User: The target is the UPF0102 protein CLV93_102361 from Prolixibacteraceae, possibly just one domain of it, and the binder is a nanobody.

Target sequence: MTRKSRELGEKGEQIAADYLTRKGYRIIERNWIFDHKELDIIAYDGDDLVFVEVKTRTGYQYEHPLEAISSGKIRNLVTAADIFLRMRNLDVESRFDVITVVFYGEKFELQHYPGAFIPPVN

Starting nanobody: QVQLVESGGGMVQPGGSLRLSCAASGFTFSDYFMSWVRRAPGKGPEWVSYINGKGNLKLYADSVKGRFTISRDNAKNTLYLQMNSLKPEDTALYYCARTDPFDPDKDYWGQGTQVTVSS

Predicted complex (target, then binder):
Amino acid sequence: MTRKSRELGEKGEQIAADYLTRKGYRIIERNWIFDHKELDIIAYDGDDLVFVEVKTRTGYQYEHPLEAISSGKIRNLVTAADIFLRMRNLDVESRFDVITVVFYGEKFELQHYPGAFIPPVN
Amino acid sequence: QVQLVESGGGMVQPGGSLRLSCAASGFTFSDYFMSWVRRAPGKGPEWVSYINGKGNLKLYADSVKGRFTISRDNAKNTLYLQMNSLKPEDTALYYCARTDPFDPDKDYWGQGTQVTVSS
Repeated sequence: MTRKSRELGEKGEQIAADYLTRKGYRIIERNWIFDHKELDIIAYDGDDLVFVEVKTRTGYQYEHPLEAISSGKIRNLVTAADIFLRMRNLDVESRFDVITVVFYGEKFELQHYPGAFIPPVN
Repeated sequence: QVQLVESGGGMVQPGGSLRLSCAASGFTFSDYFMSWVRRAPGKGPEWVSYINGKGNLKLYADSVKGRFTISRDNAKNTLYLQMNSLKPEDTALYYCARTDPFDPDKDYWGQGTQVTVSS
């Protein structure tokens, strides 16, 4: 991952966090890391706990942004989420959402896919 | 020995509903992520839904979101899939799977139950 790519991802994640806050989500964690597993944003949408994966890109590259998540990544995400729920002793319903942020120079487009999950391609 | 036995399949008209069940034995059911996987005629396996051991983390393929509900009863060692608003493209052999969180080669699959959606 290049320095420029890392900086773009951090900017996209902040944009996603601001969006979720404006939508009334209550963010409780960002960039949660445990045992090499990572969760980008963790937030409540009312009574549901939502794990949000943020995808950041430059330019418009595809019509199906959810196809970029690999089967290995999916297993890691669900395992990380399960660990988070267990470590925090949370007995709440939970789900995954995806947010995509696409930059066009200084401008961006954001899409929110509640309950989204990409089937494993392998 | 591990056993997963699916039931509840059958023929149904478009828009109909079915509830699949999977009886599990030979392992500590509540310790494992469970999933439903389907195989349509002439196609490879397609993941449908995923549930963690406790049952409070549920994931769905986009094609079934809002129509299918995964659940489990850990006291009865049973996994469920409630399928509503069925479409012809849901026609497939549906498998119950014990899912390894790290290695798909360690997944264990049942024999499957057939769901056919046609008018």

Where does the nanobody sit?

Reply: It covers a target helix carrying Arg75, Val78, Thr79 and Asp82, the loop and strand from Leu90 to Phe96, and a loop around Phe117. Numbering is sequential along each chain and follows no antibody scheme. All structures and outcomes here are computed predictions, with no experiment behind them.

User: What happens with Tyr50Asp, in the binder's CDR2?

Reply: It is predicted to destabilize the complex greatly. Tyr50 rests against the target's Val78, and with aspartate the nanobody has no reliable placement. A short, charged side chain is probably poor cover for that nonpolar surface.

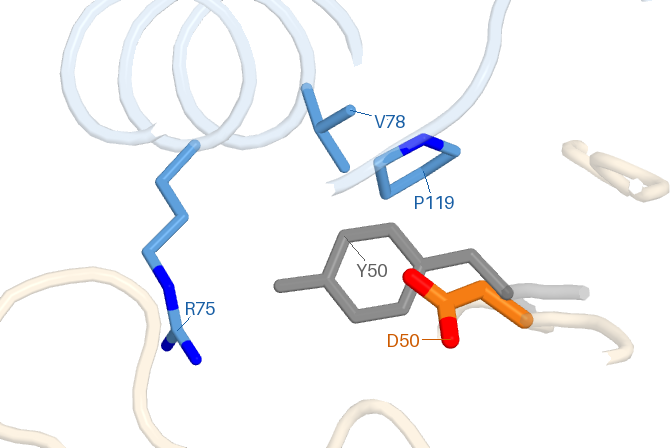
Tyr50Asp near target Arg75, Val78 and Pro119, with the old side chain gray, the new one orange and target residues blue. Here and below, any dashes link polar atoms that lie close in one sampled model; some don't hold up in repeat predictions, and the text doesn't count them.

User: And Leu59Val, also in CDR2?

Reply: This substitution is predicted to stabilize the complex, and it is carried forward in the best design so far. Leucine touches the target's Val78, Phe96 and Phe117, while valine keeps Val78 and Phe117. The smaller side chain may fit this hydrophobic patch more easily, though the contacts alone do not explain the gain.

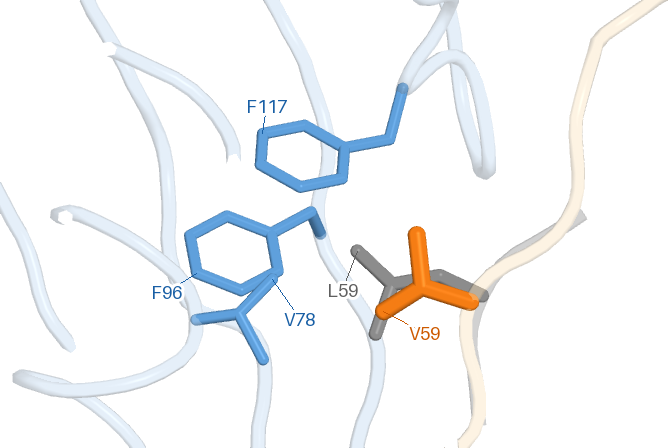
Leu59Val with target Val78, Phe96 and Phe117.

User: What about Asn56Trp in the same loop?

Reply: The prediction is a much less stable complex than the best design so far. Asn56 hydrogen-bonds to the backbone of target Leu90 and Val92, while its own backbone bonds to target Ser94. Tryptophan leaves the binding arrangement uncertain, probably because its bulky ring cannot reproduce the small amide's bonds.

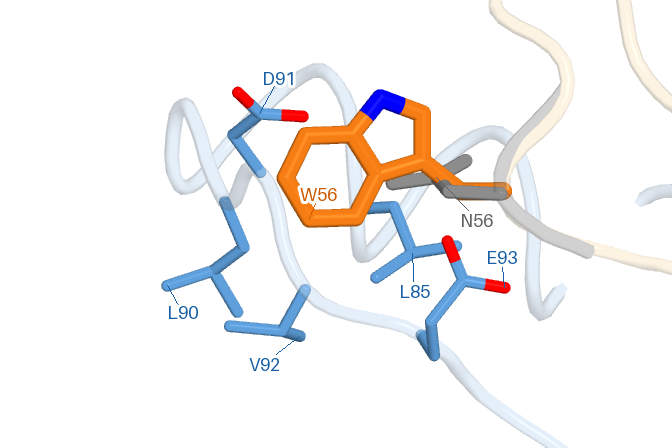
Asn56Trp laid onto the earlier design's pose, beside target Leu90, Asp91, Val92 and Glu93.

User: How does Phe33Tyr fare in CDR1?

Reply: It is predicted to destabilize the complex strongly. Phe33 lies against target Val78 and Asp82. Tyrosine touches Thr79 and Asp82 and hydrogen-bonds to the latter, but loses Val78. Accommodating the hydroxyl may pull the ring off nonpolar surface, at a cost the new bond does not repay.

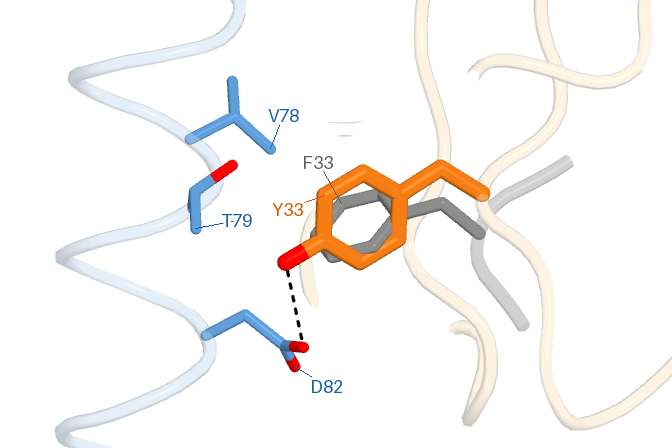
Phe33Tyr with target Val78, Thr79 and Asp82.

User: What does Asn52Lys do in CDR2?

Reply: A large destabilization is predicted. Asn52 sits against the target's Asp82 and hydrogen-bonds to it, whereas the lysine variant cannot be placed with confidence. Lysine might seem a natural partner for aspartate, but it is probably too long for such a close approach.

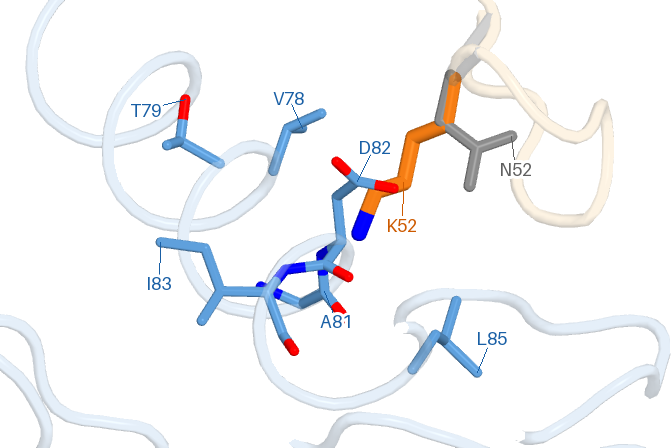
Asn52Lys overlaid on the earlier design's pose, near target Val78, Thr79, Asp82 and Leu85.

User: And Asp107Asn, in CDR3?

Reply: This step is predicted to destabilize the complex severely. Asp107 forms a salt bridge with target Arg75, and with asparagine no dependable arrangement emerges. Since the two side chains are nearly the same size, the lost negative charge is the likely cause.

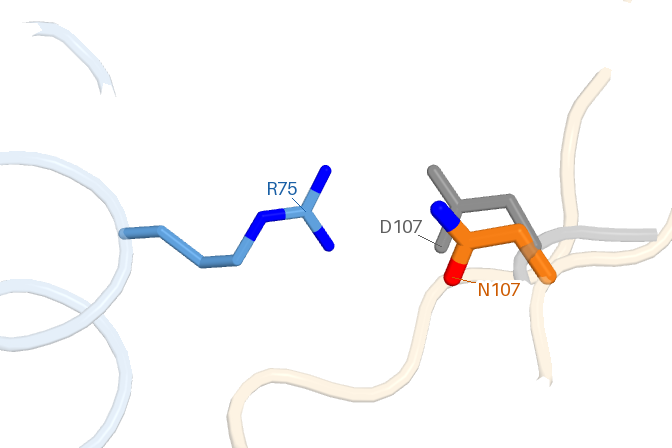
Asp107Asn laid onto the earlier design's pose, with target Arg75.

User: What comes of Gly55His in CDR2?

Reply: It is predicted to destabilize the complex. Glycine and histidine both only graze target Glu93, but the neighboring binder residue Lys54 gives up its close packing with target Asp91 and gains contact with Arg86. Glycine may permit a loop shape that histidine disturbs.

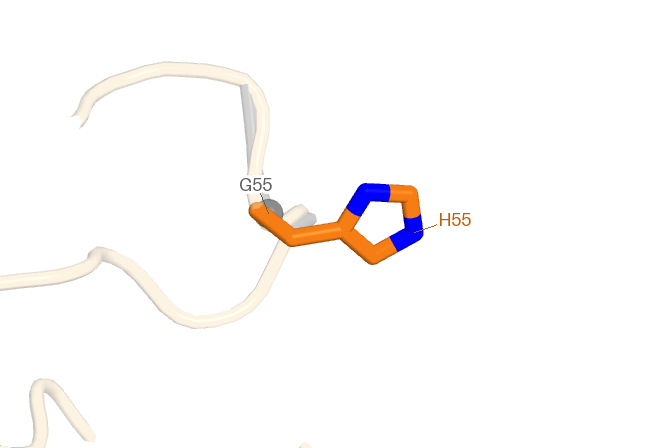
Gly55His, with no target residue near enough to be drawn.

User: What about its neighbor, with Lys54Gly?

Reply: The complex is predicted to be far less stable. Lys54 lies against target Asp91 and forms a salt bridge with it, while glycine makes no lasting contact. The binder's Val59 also loses touch with target Val78, so removing the charge pair may loosen more of CDR2.

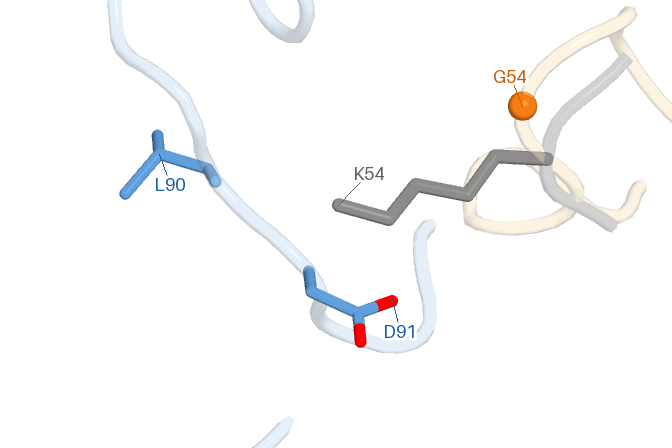
Lys54Gly beside target Leu90 and Asp91.

User: How does Asp107Glu compare with the best design so far?

Reply: It is predicted to destabilize the complex, though less than asparagine there. Glutamate keeps the salt bridge to target Arg75, but binder Asn52 loses its packing against target Asp82, and binder Val59 loses target Val78. The extra methylene may nudge the nanobody out of place, which suggests that length matters alongside charge.

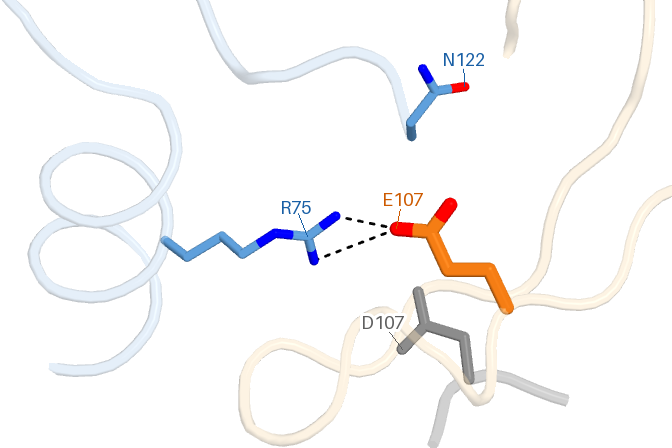
Asp107Glu with target Arg75 and Asn122.

User: What happens with Leu57Thr in CDR2?

Reply: It is predicted to destabilize the complex greatly. Leu57 nestles among target Val78, Ala81, Asp82, Ser94 and Phe96, between helix and strand. With threonine, the nanobody's position becomes uncertain. A shorter, more polar side chain probably leaves this largely hydrophobic hollow underfilled.

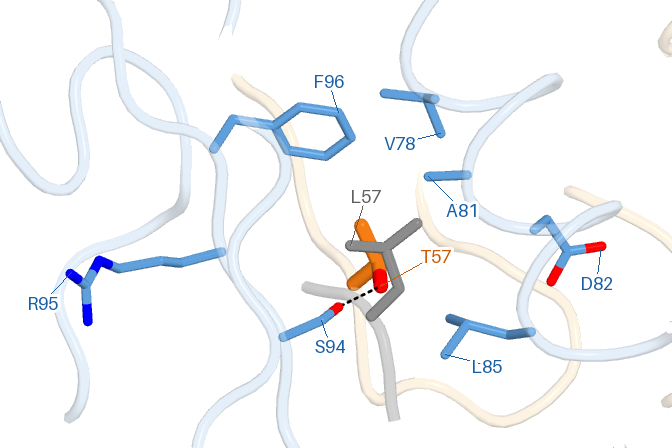
Leu57Thr among target Val78, Ala81, Asp82, Ser94 and Phe96.

User: And Leu57Lys?

Reply: Strong destabilization is predicted here too. Leucine's contacts with the helix and strand give way to no trustworthy arrangement. Lysine has the length threonine lacks, but would presumably bury a charge, so both results point to a need for nonpolar bulk.

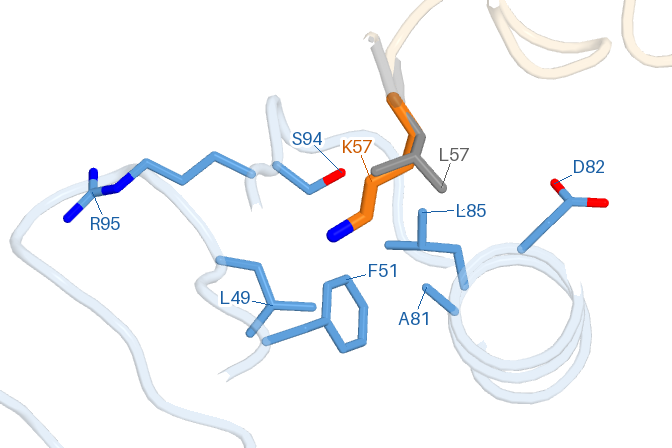
Leu57Lys overlaid on the earlier design's pose, near target Phe51, Ala81, Leu85 and Ser94.

User: What does Asn56Asp do?

Reply: This substitution is predicted to destabilize the complex sharply. Asparagine bonds to the backbone of target Leu90 and Val92, whereas the aspartate variant has no reliable placement. Aspartate matches the shape but cannot donate hydrogen bonds to backbone carbonyls. Together with the tryptophan result, this suggests the position needs a compact donor.

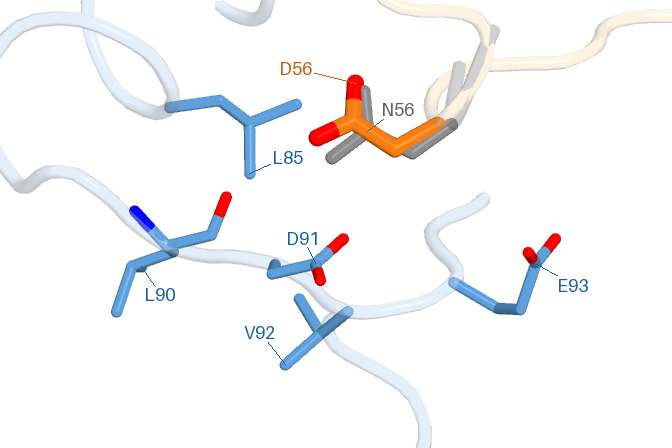
Asn56Asp beside target Leu90, Asp91, Val92 and Glu93.

User: How about Asn52Phe?

Reply: A much less stable complex is predicted. Phenylalanine cannot make asparagine's hydrogen bond to target Asp82, and no convincing binding arrangement appears. The ring probably crowds the helix while offering the carboxylate no polar partner.

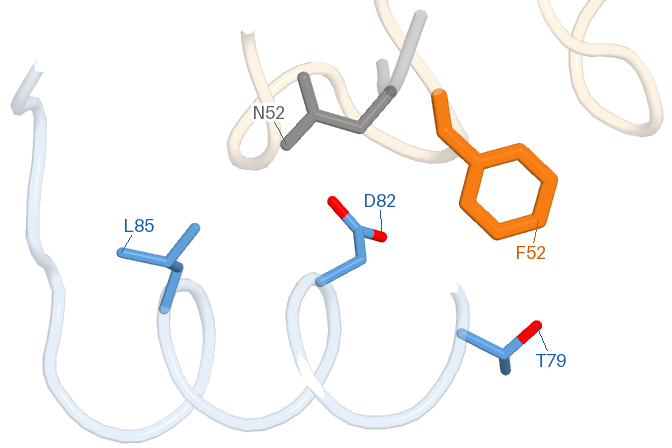
Asn52Phe with target Thr79, Asp82 and Leu85.

User: What comes of Phe33Leu?

Reply: It is predicted to stabilize the complex greatly, and it joins Val59 in the best design so far. Leucine touches target Val78 and Asp82 just as phenylalanine does, so the contact changes lie elsewhere. Binder Tyr50 now meets target Arg75, binder Val59 reaches target Phe96, and the backbone of binder Pro101 hydrogen-bonds to target Lys37.

Meanwhile, binder Lys54 loses its packing against target Asp91, and binder Leu57 loses target Val78. A plausible reading is that a smaller, still nonpolar side chain lets the surrounding loops settle more favorably against the helix.

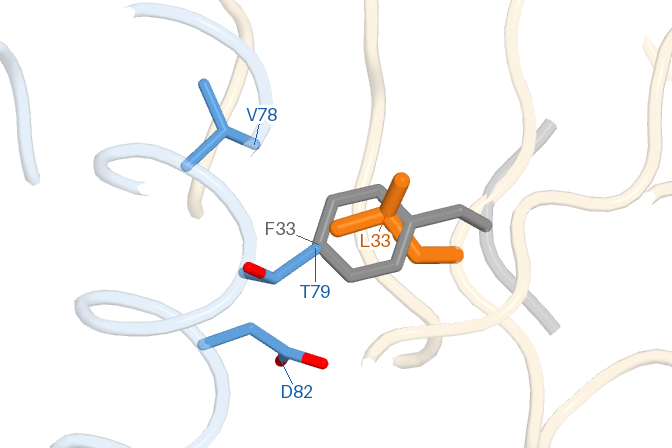
Phe33Leu with target Val78, Thr79 and Asp82.

User: What does Asn52Tyr do on that background?

Reply: This step is predicted to destabilize the complex heavily. Tyrosine touches target Val78, Thr79 and Asp82, but its hydrogen bond goes to Thr79, whereas asparagine's goes to Asp82, and the nanobody sits differently. As with lysine and phenylalanine, the larger side chain seems incompatible with the original fit.

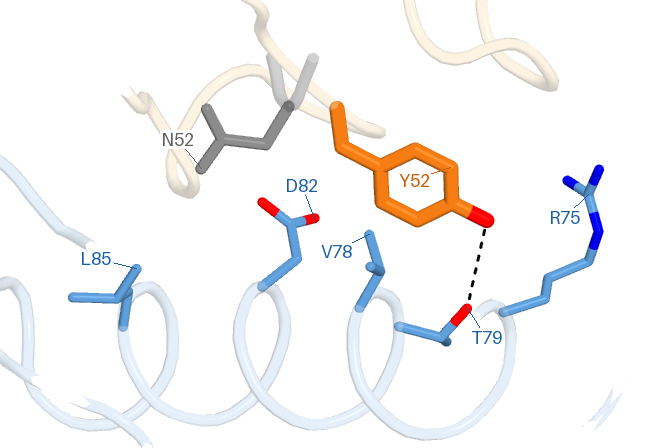
Asn52Tyr near target Arg75, Val78, Thr79 and Asp82.

User: And Asp31Glu in CDR1?

Reply: Predicted stability is essentially unchanged, and the best design so far keeps Asp31. Aspartate only brushes target Arg86, and glutamate makes no persistent contact. The position probably lies too far toward the rim for this mild change to matter.

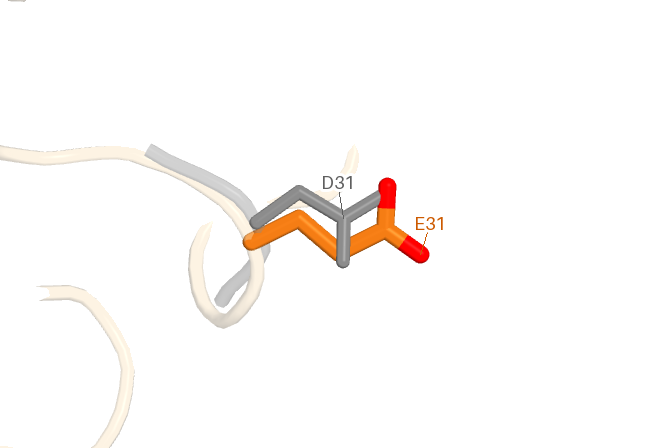
Asp31Glu, with no target residue close enough to appear.

User: What about Leu33Lys?

Reply: It is predicted to destabilize the complex severely. Leu33 lies against target Val78 and Asp82, and with lysine the nanobody cannot be positioned reliably. Despite the nearby acid, this position seems to favor nonpolar contact, which also fits the tyrosine result.

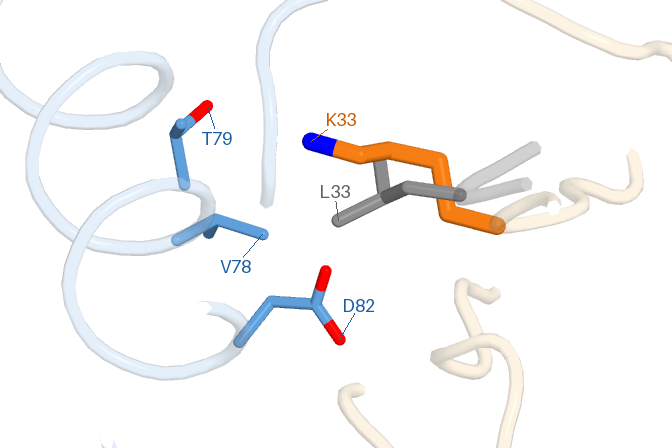
Leu33Lys with target Val78, Thr79 and Asp82.

User: Which design is best overall?

Reply: The one carrying Phe33Leu and Leu59Val. It is predicted to form a far more stable complex than the starting nanobody, and its interface is modelled with confidence.

Final sequence: QVQLVESGGGMVQPGGSLRLSCAASGFTFSDYLMSWVRRAPGKGPEWVSYINGKGNLKVYADSVKGRFTISRDNAKNTLYLQMNSLKPEDTALYYCARTDPFDPDKDYWGQGTQVTVSS

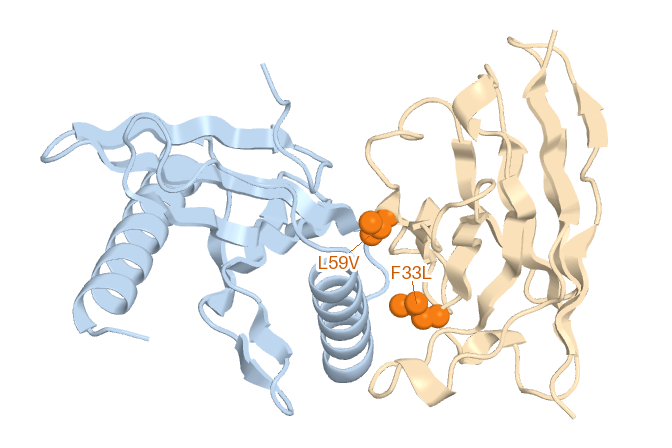
The whole final complex, with the target pale blue, the binder pale orange and the side chains from Phe33Leu and Leu59Val as orange spheres.

User: What does this target want from a binder?

Reply: The predictions favor a hydrophobic center of moderately sized side chains. On the binder, that means leucine at 33 against target Val78, valine at 59 against target Val78, Phe96 and Phe117, and leucine at 57 against target Ala81, Leu85 and Phe96. Binder Tyr50 adds cover over target Arg75 and Val78.

Around that center, they favor closely fitted polar partners: binder Asn52 for target Asp82, binder Asn56 for the backbone of target Leu90 and Val92, binder Lys54 for target Asp91, and binder Asp107 for target Arg75. Glycine is preferred to histidine at binder position 55, while position 31 accepts either acid.

The predictions argue against putting charge into the binder's hydrophobic center, tyrosine at 33, threonine at 57, large side chains at 52 or 56, or aspartate at 56. They also disfavor removing either salt bridge or lengthening the acid at 107. Both predicted gains come from making a nonpolar side chain somewhat smaller while keeping it nonpolar.